Binder design against a Nostoc acetyltransferase

The target is a GCN5-related N-acetyltransferase from Nostoc.

Target sequence: MEFQLRQANKDDWDFIWSLRVVTMKDMIAQSYGWDENIQRSYAQESLTGKLILVYGVAVGVITFSDWGEQLHLTWLAIVPQMQRQGLGSNLIQYCQQQATKLGKPLTLQVLRNNPAVSLYRRFGFEISEQNTSDKCKDARLMRW

Starting binder: QLEVILKVKPIEDITVKEAMEKAKELVKENFDFSEDSEEYKWFYAEFFKKLMGPPFSRGFGFIN

Computed backbone of the complex, before any changes:
């Protein structure tokens, strides 16, 4: 499935916020708890990211952070209606290509209750830290 | 006002719930905002993010 990317802007806020709620609220509530102020602050960072378009329609968001020594995938989300159709695999490959162009490892965090961990492992991501601290109990850092 | 946020350092071994409580304390220690105000909500979330530090997840949607 082909996709295009477009730079996000402030007019995209309603889409980005509704995407955050529909894709993350249940998992976060079951993990460390849903706090709307914190989650709105995280979603606002994606205004500097990119929208994922399929046939000109916004279906997701992708946001990177370049941490100098690594490229971090801050958030990748797709509307439920477009999930399980191969788009996620194409997007992971796109992210890996960006990291390769920069010559940097690619990292991401995933909530422990998020089933996408198996997808990331199939693409060669591995758990990169020991989860012995309370901070790591809710999420796993993965590295490619 | 932003200077206060920049001085906050991540805390090792802090839990998400402990960081939420500490962030509330930091807003009250540095400002006199009502808890219903937009200023309180903004500083609360920014302090929380500083306390957790990278690479703590901003979360991922389910994809495939």

All structures and binding effects here are model predictions, and experiments might show something different.

Does predicted binding survive F62Y intact? Yes, it is about unchanged. In the binder's C-terminal loop, F62 only grazes target I78, N114 and A116, whereas tyrosine rests against target M24, M27, L111 and N114. Contacts elsewhere come and go, perhaps cancelling out, and the starting binder remains the working design.

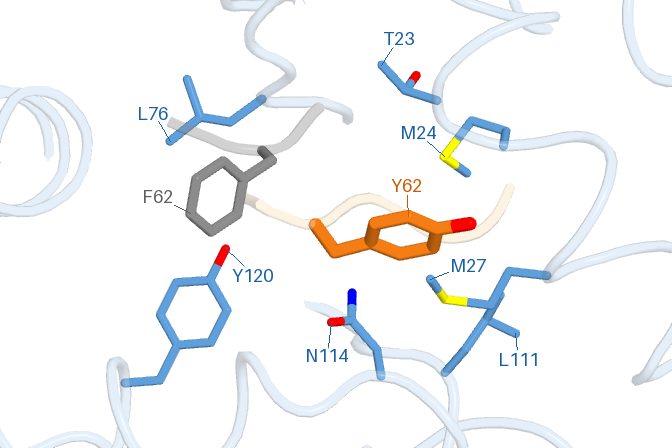
F62Y near target M24, M27, L111 and N114, with the old binder laid onto the new pose, the old side chain gray, the new one orange and target residues blue. In every panel, a dashed line is a polar contact in that particular model; some don't hold up in repeat predictions, and the text doesn't count them.

Does M20E cost us anything in modelled binding? No, binding roughly holds. In the binder's second helix, M20 lies against target Y32 and I38. Glutamate gives up both and puts a negative charge near target D35, so the contacts do not explain the tolerance. We keep methionine.

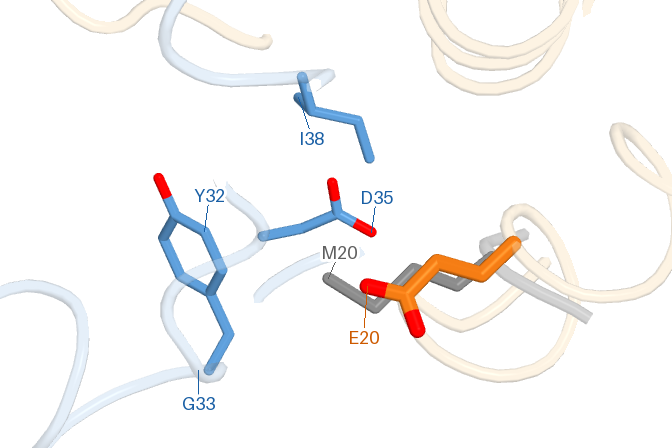
M20E beside target Y32, D35 and I38.

Does M20K leave predicted binding better or worse than the working design's? Better. Lysine loses target Y32 but keeps I38, while binder F62 and I63 pick up target M24 and Y120, respectively. A positive charge may suit the neighborhood of target D35, though no salt bridge appears. M20K joins the working design.

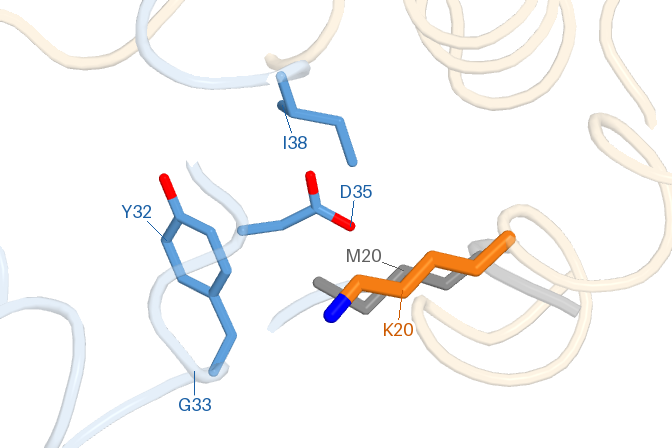
M20K beside target Y32, D35 and I38.

Is binding expected to survive K49W intact? No, it weakens. K49, in the binder's third helix, hydrogen-bonds to target S41, leans on Y42 and forms a salt bridge with E45. Tryptophan cannot supply that charge pairing, a plausible cause, but the variant cannot be placed reliably on the target. Lysine stays.

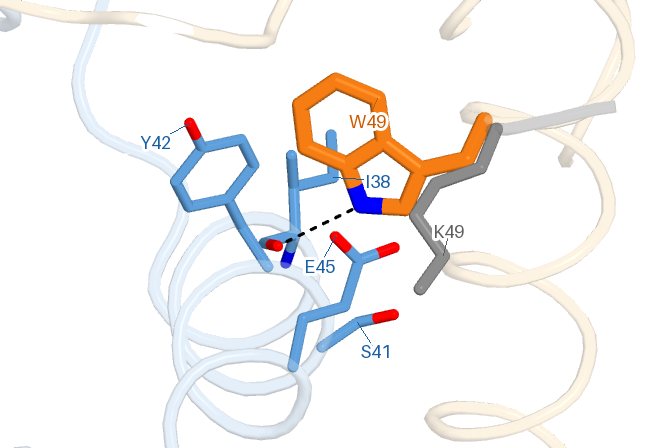
K49W with target S41, Y42 and E45.

Does G53Q cost any predicted binding? Yes, binding is weaker. Binder loop residue G53 has no consistent target contact, and the variant's placement is uncertain, so contacts offer no explanation. The loop may need a backbone shape that glycine adopts easily, and we retain it.

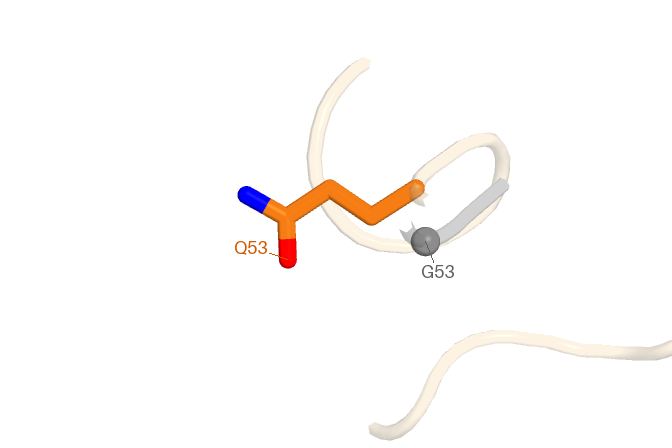
G53Q laid onto the earlier design's pose, with no target residue near enough to draw.

Is modelled binding better or worse with R58E? Neither; it looks about equal. Binder loop residue R58 only brushes target Y42, E45, S65, W67 and T74, and glutamate skims Y42 and T74. Tolerance of a reversed charge suggests that the arginine's charge contributes little. The working design is unchanged.

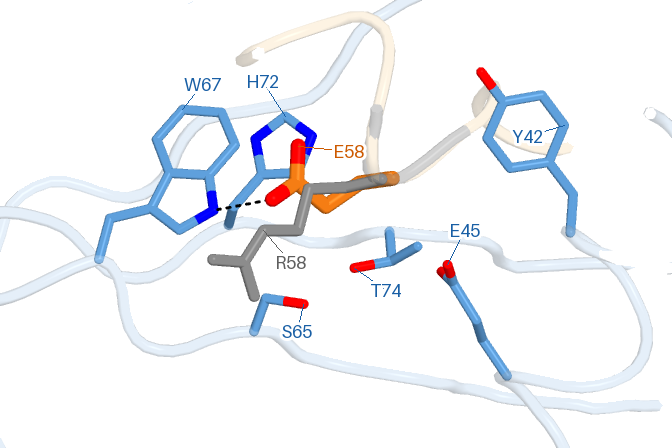
R58E near target Y42, E45, W67 and T74.

Does predicted binding survive R58F? Yes, and it improves. In place of arginine's glancing contacts, phenylalanine settles against target I28, Y32, Q39 and Y42, and its backbone hydrogen-bonds to target R20. This largely nonpolar patch probably suits a ring better than either charge. We carry R58F forward.

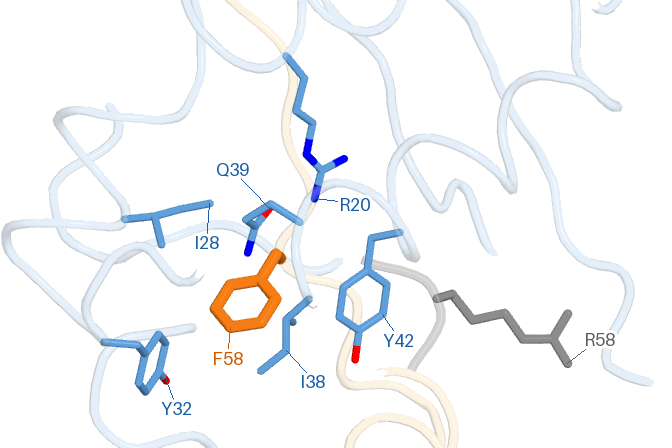
R58F among target I28, Y32, Q39 and Y42, with the old binder laid onto the new pose.

Does P54Y cost us anything in computed binding? Yes, some binding is lost. Binder loop residue P54 sits against target W67. Tyrosine keeps that contact and adds a hydrogen bond to target Q70, so the contacts do not account for the drop. Proline's rigidity may matter, and it stays.

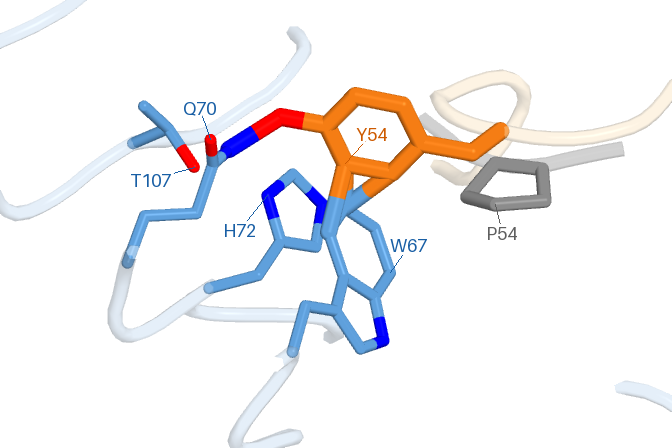
P54Y with target W67, Q70 and H72.

Does A45V leave predicted binding better or worse? Far worse. In the binder's third helix, A45 lightly touches target N37, I38 and S41. Valine presses on N37 and I38, while binder E46 and K49 each lose a hydrogen bond to target S41. The branched side chain may push the helix out of position, and we keep alanine.

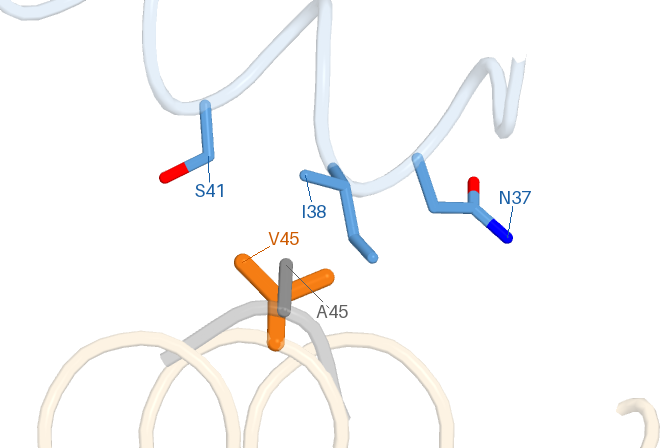
Binder replacement A45V beside target N37, I38 and S41.

Does modelled binding come through P54G intact? No, it weakens. Glycine scarcely reaches target W67, where proline rests, and binder F58 loses its backbone hydrogen bond to target R20. With both a larger and a smaller residue faring worse, proline's constrained shape seems useful here. P54 remains.

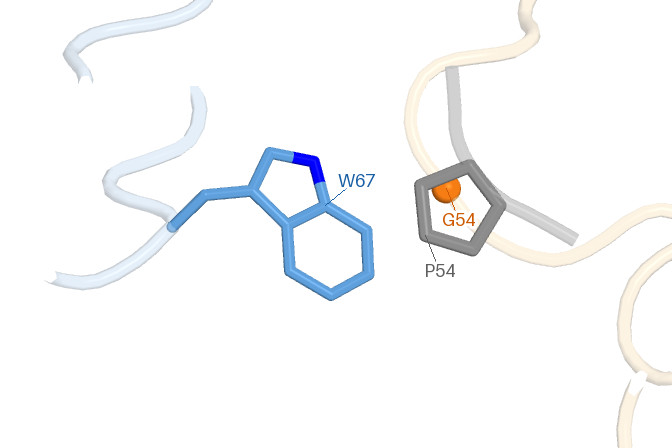
P54G beside target W67.

Does F60G+N64Q cost any predicted binding? No, it gains binding. In the binder's loop, F60 contacts target L73, L108, Q109 and V110, whereas glycine makes backbone-to-backbone hydrogen bonds with target L76 and Q109. Binder G59 and G61 also gain bonds to Q109. At the binder's tip, Q64 trades asparagine's hydrogen bonds with target R84, G86 and S89 for contact with Q83. Removing the ring may let the backbones pair, but this round cannot separate the two replacements. Both enter the working design.

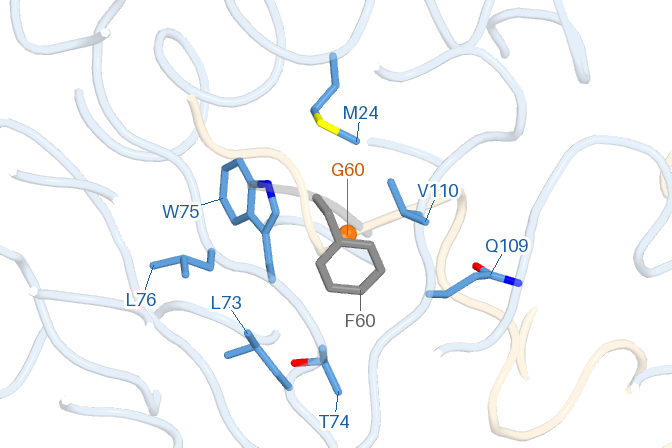
F60G near target L73, L76, Q109 and V110.

Is binding expected to be better or worse with F56T? Much worse. Binder loop residue F56 lies against target Y32. Threonine instead touches target K135 and bonds through its backbone to Q109, while binder F58 loses target I28 and I38. The ring at 56 may help seat its neighbor, and we keep it.

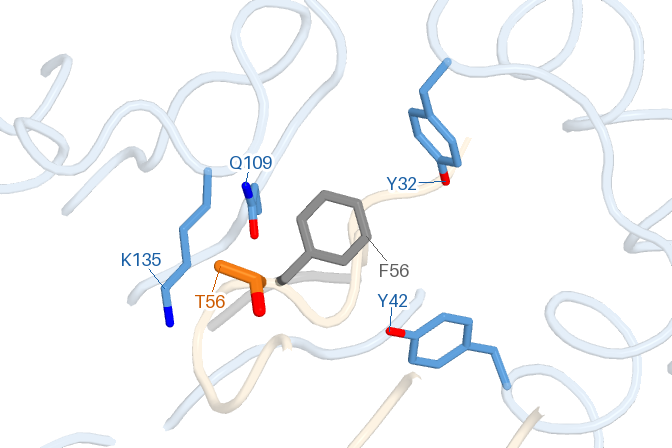
F56T with target Y32, Q109 and K135.

Does predicted binding survive V16A intact? No, it weakens sharply. Both residues touch target Y32 from the binder's second helix, but with alanine, binder F58 loses target I38 and Q39, and binder K49 loses its bond to the backbone of target S41. Valine's bulk may support the surrounding interface. V16 stays.

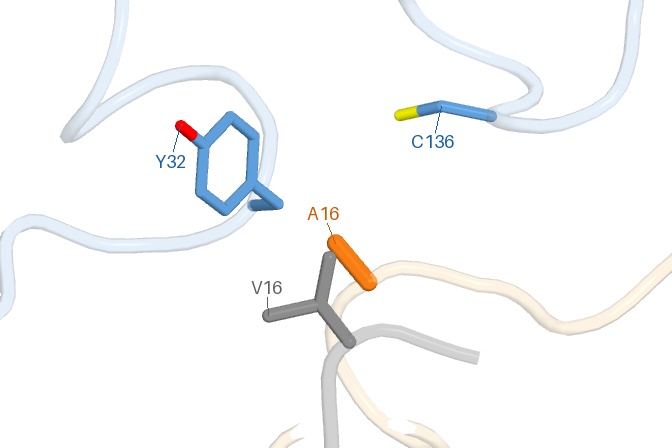
V16A beside target Y32 and C136.

Does F56R cost us anything in modelled binding? Yes, a great deal. Arginine gives up target Y32 and brings its positive charge close to target K135. Repulsion may contribute, but neutral threonine also fares badly, so the shared loss of the aromatic contact is the likelier cause. We retain F56.

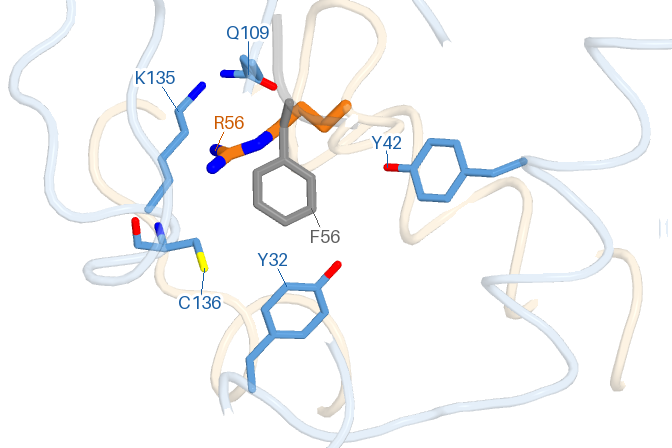
F56R with target Y32, Q109 and K135.

Does F62L leave computed binding better or worse? Neither; it is about level. Binder F62 pairs its backbone with target L76. Leucine pairs with target I78 instead, bonds through its backbone to Q83, and touches T23, M27 and P115. As with tyrosine earlier, the position seems accommodating. The working design keeps phenylalanine.

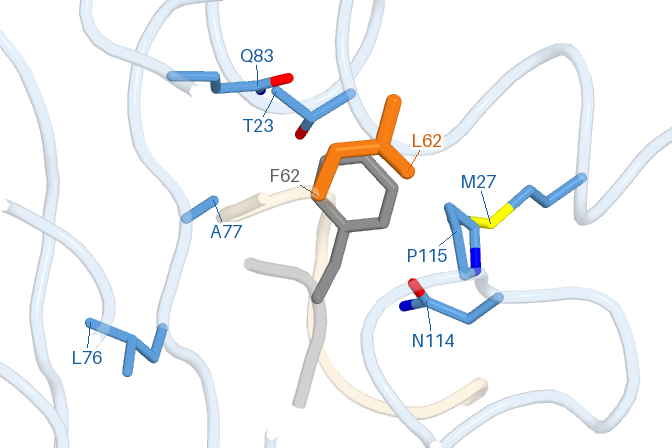
F62L among target T23, M27, L76 and P115.

Is binding predicted to survive V16M+S57Y intact? No, it falls steeply. Methionine, like valine, touches target Y32. In the binder's loop, tyrosine exchanges serine's backbone bond to target Q109 for contact with Y42 and T74, while binder F56 loses target Y32 and binder F58 loses target I38. Crowding is plausible, but either replacement could be responsible. Neither is kept.

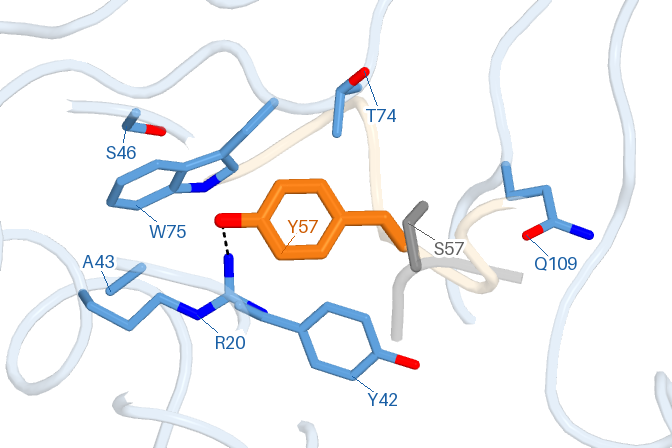
S57Y near target Y42, T74 and Q109.

Does P55L cost any modelled binding? No, binding improves. Binder loop residue P55 contacts target W67 and L141. Leucine keeps L141 and leaves W67 for target H72, to which its backbone also hydrogen-bonds. A longer nonpolar side chain and a freed backbone NH may both help. P55L joins the working design.

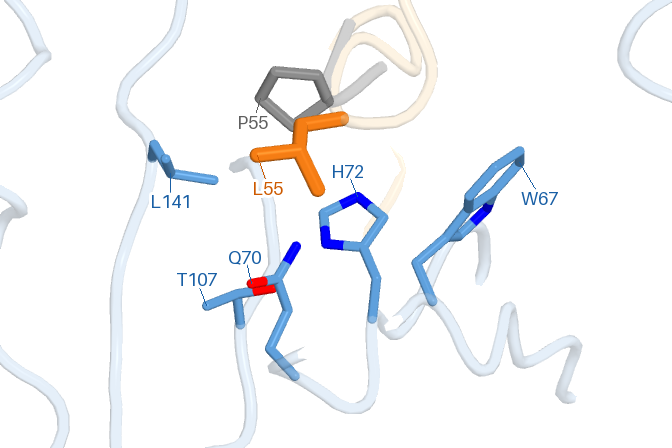
P55L with target W67, H72 and L141.

Does F58G leave predicted binding better or worse? Worse. Glycine preserves the backbone bond to target Q109 but forfeits the ring's contacts with target I28, Y32, I38 and Y42. This supports the idea that filling that patch matters, and F58 stays.

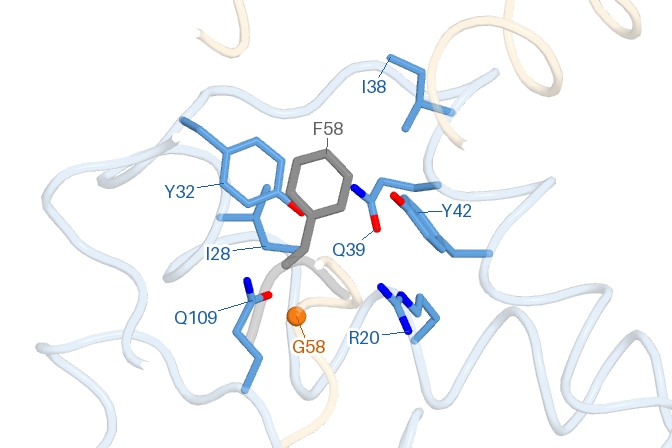
F58G among target I28, Y32, I38 and Y42.

The best design overall carries M20K+P55L+R58F+F60G+N64Q and is predicted to bind far better than the start, with a confidently modelled interface.

Final binder: QLEVILKVKPIEDITVKEAKEKAKELVKENFDFSEDSEEYKWFYAEFFKKLMGPLFSFGGGFIQ

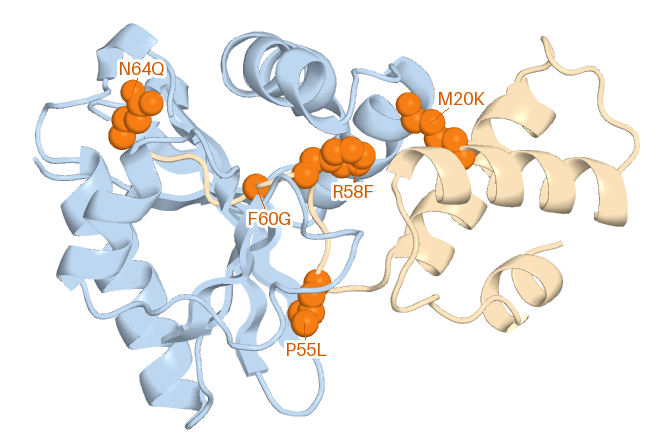
The whole final complex, with the target pale blue, the binder pale orange and side chains that differ from the start as orange spheres.

The predictions favor a binder whose loop sets aromatic rings at 56 and 58 against the target patch around Y32, with proline at 54 on target W67 and leucine at 55 by target H72 and L141. They also favor glycine at 60, which pairs with the target's backbone, together with glutamine at 64, though these are only assessed jointly. Binder position 62 accepts several large side chains.

On the binder's helices, the predictions favor valine at 16, lysine at 20, a small alanine at 45, and lysine at 49 facing target E45. They argue against shrinking binder position 16, adding bulk at 45 or 49, replacing G53 or P54, putting threonine or a positive charge at 56, and stripping the ring from 58.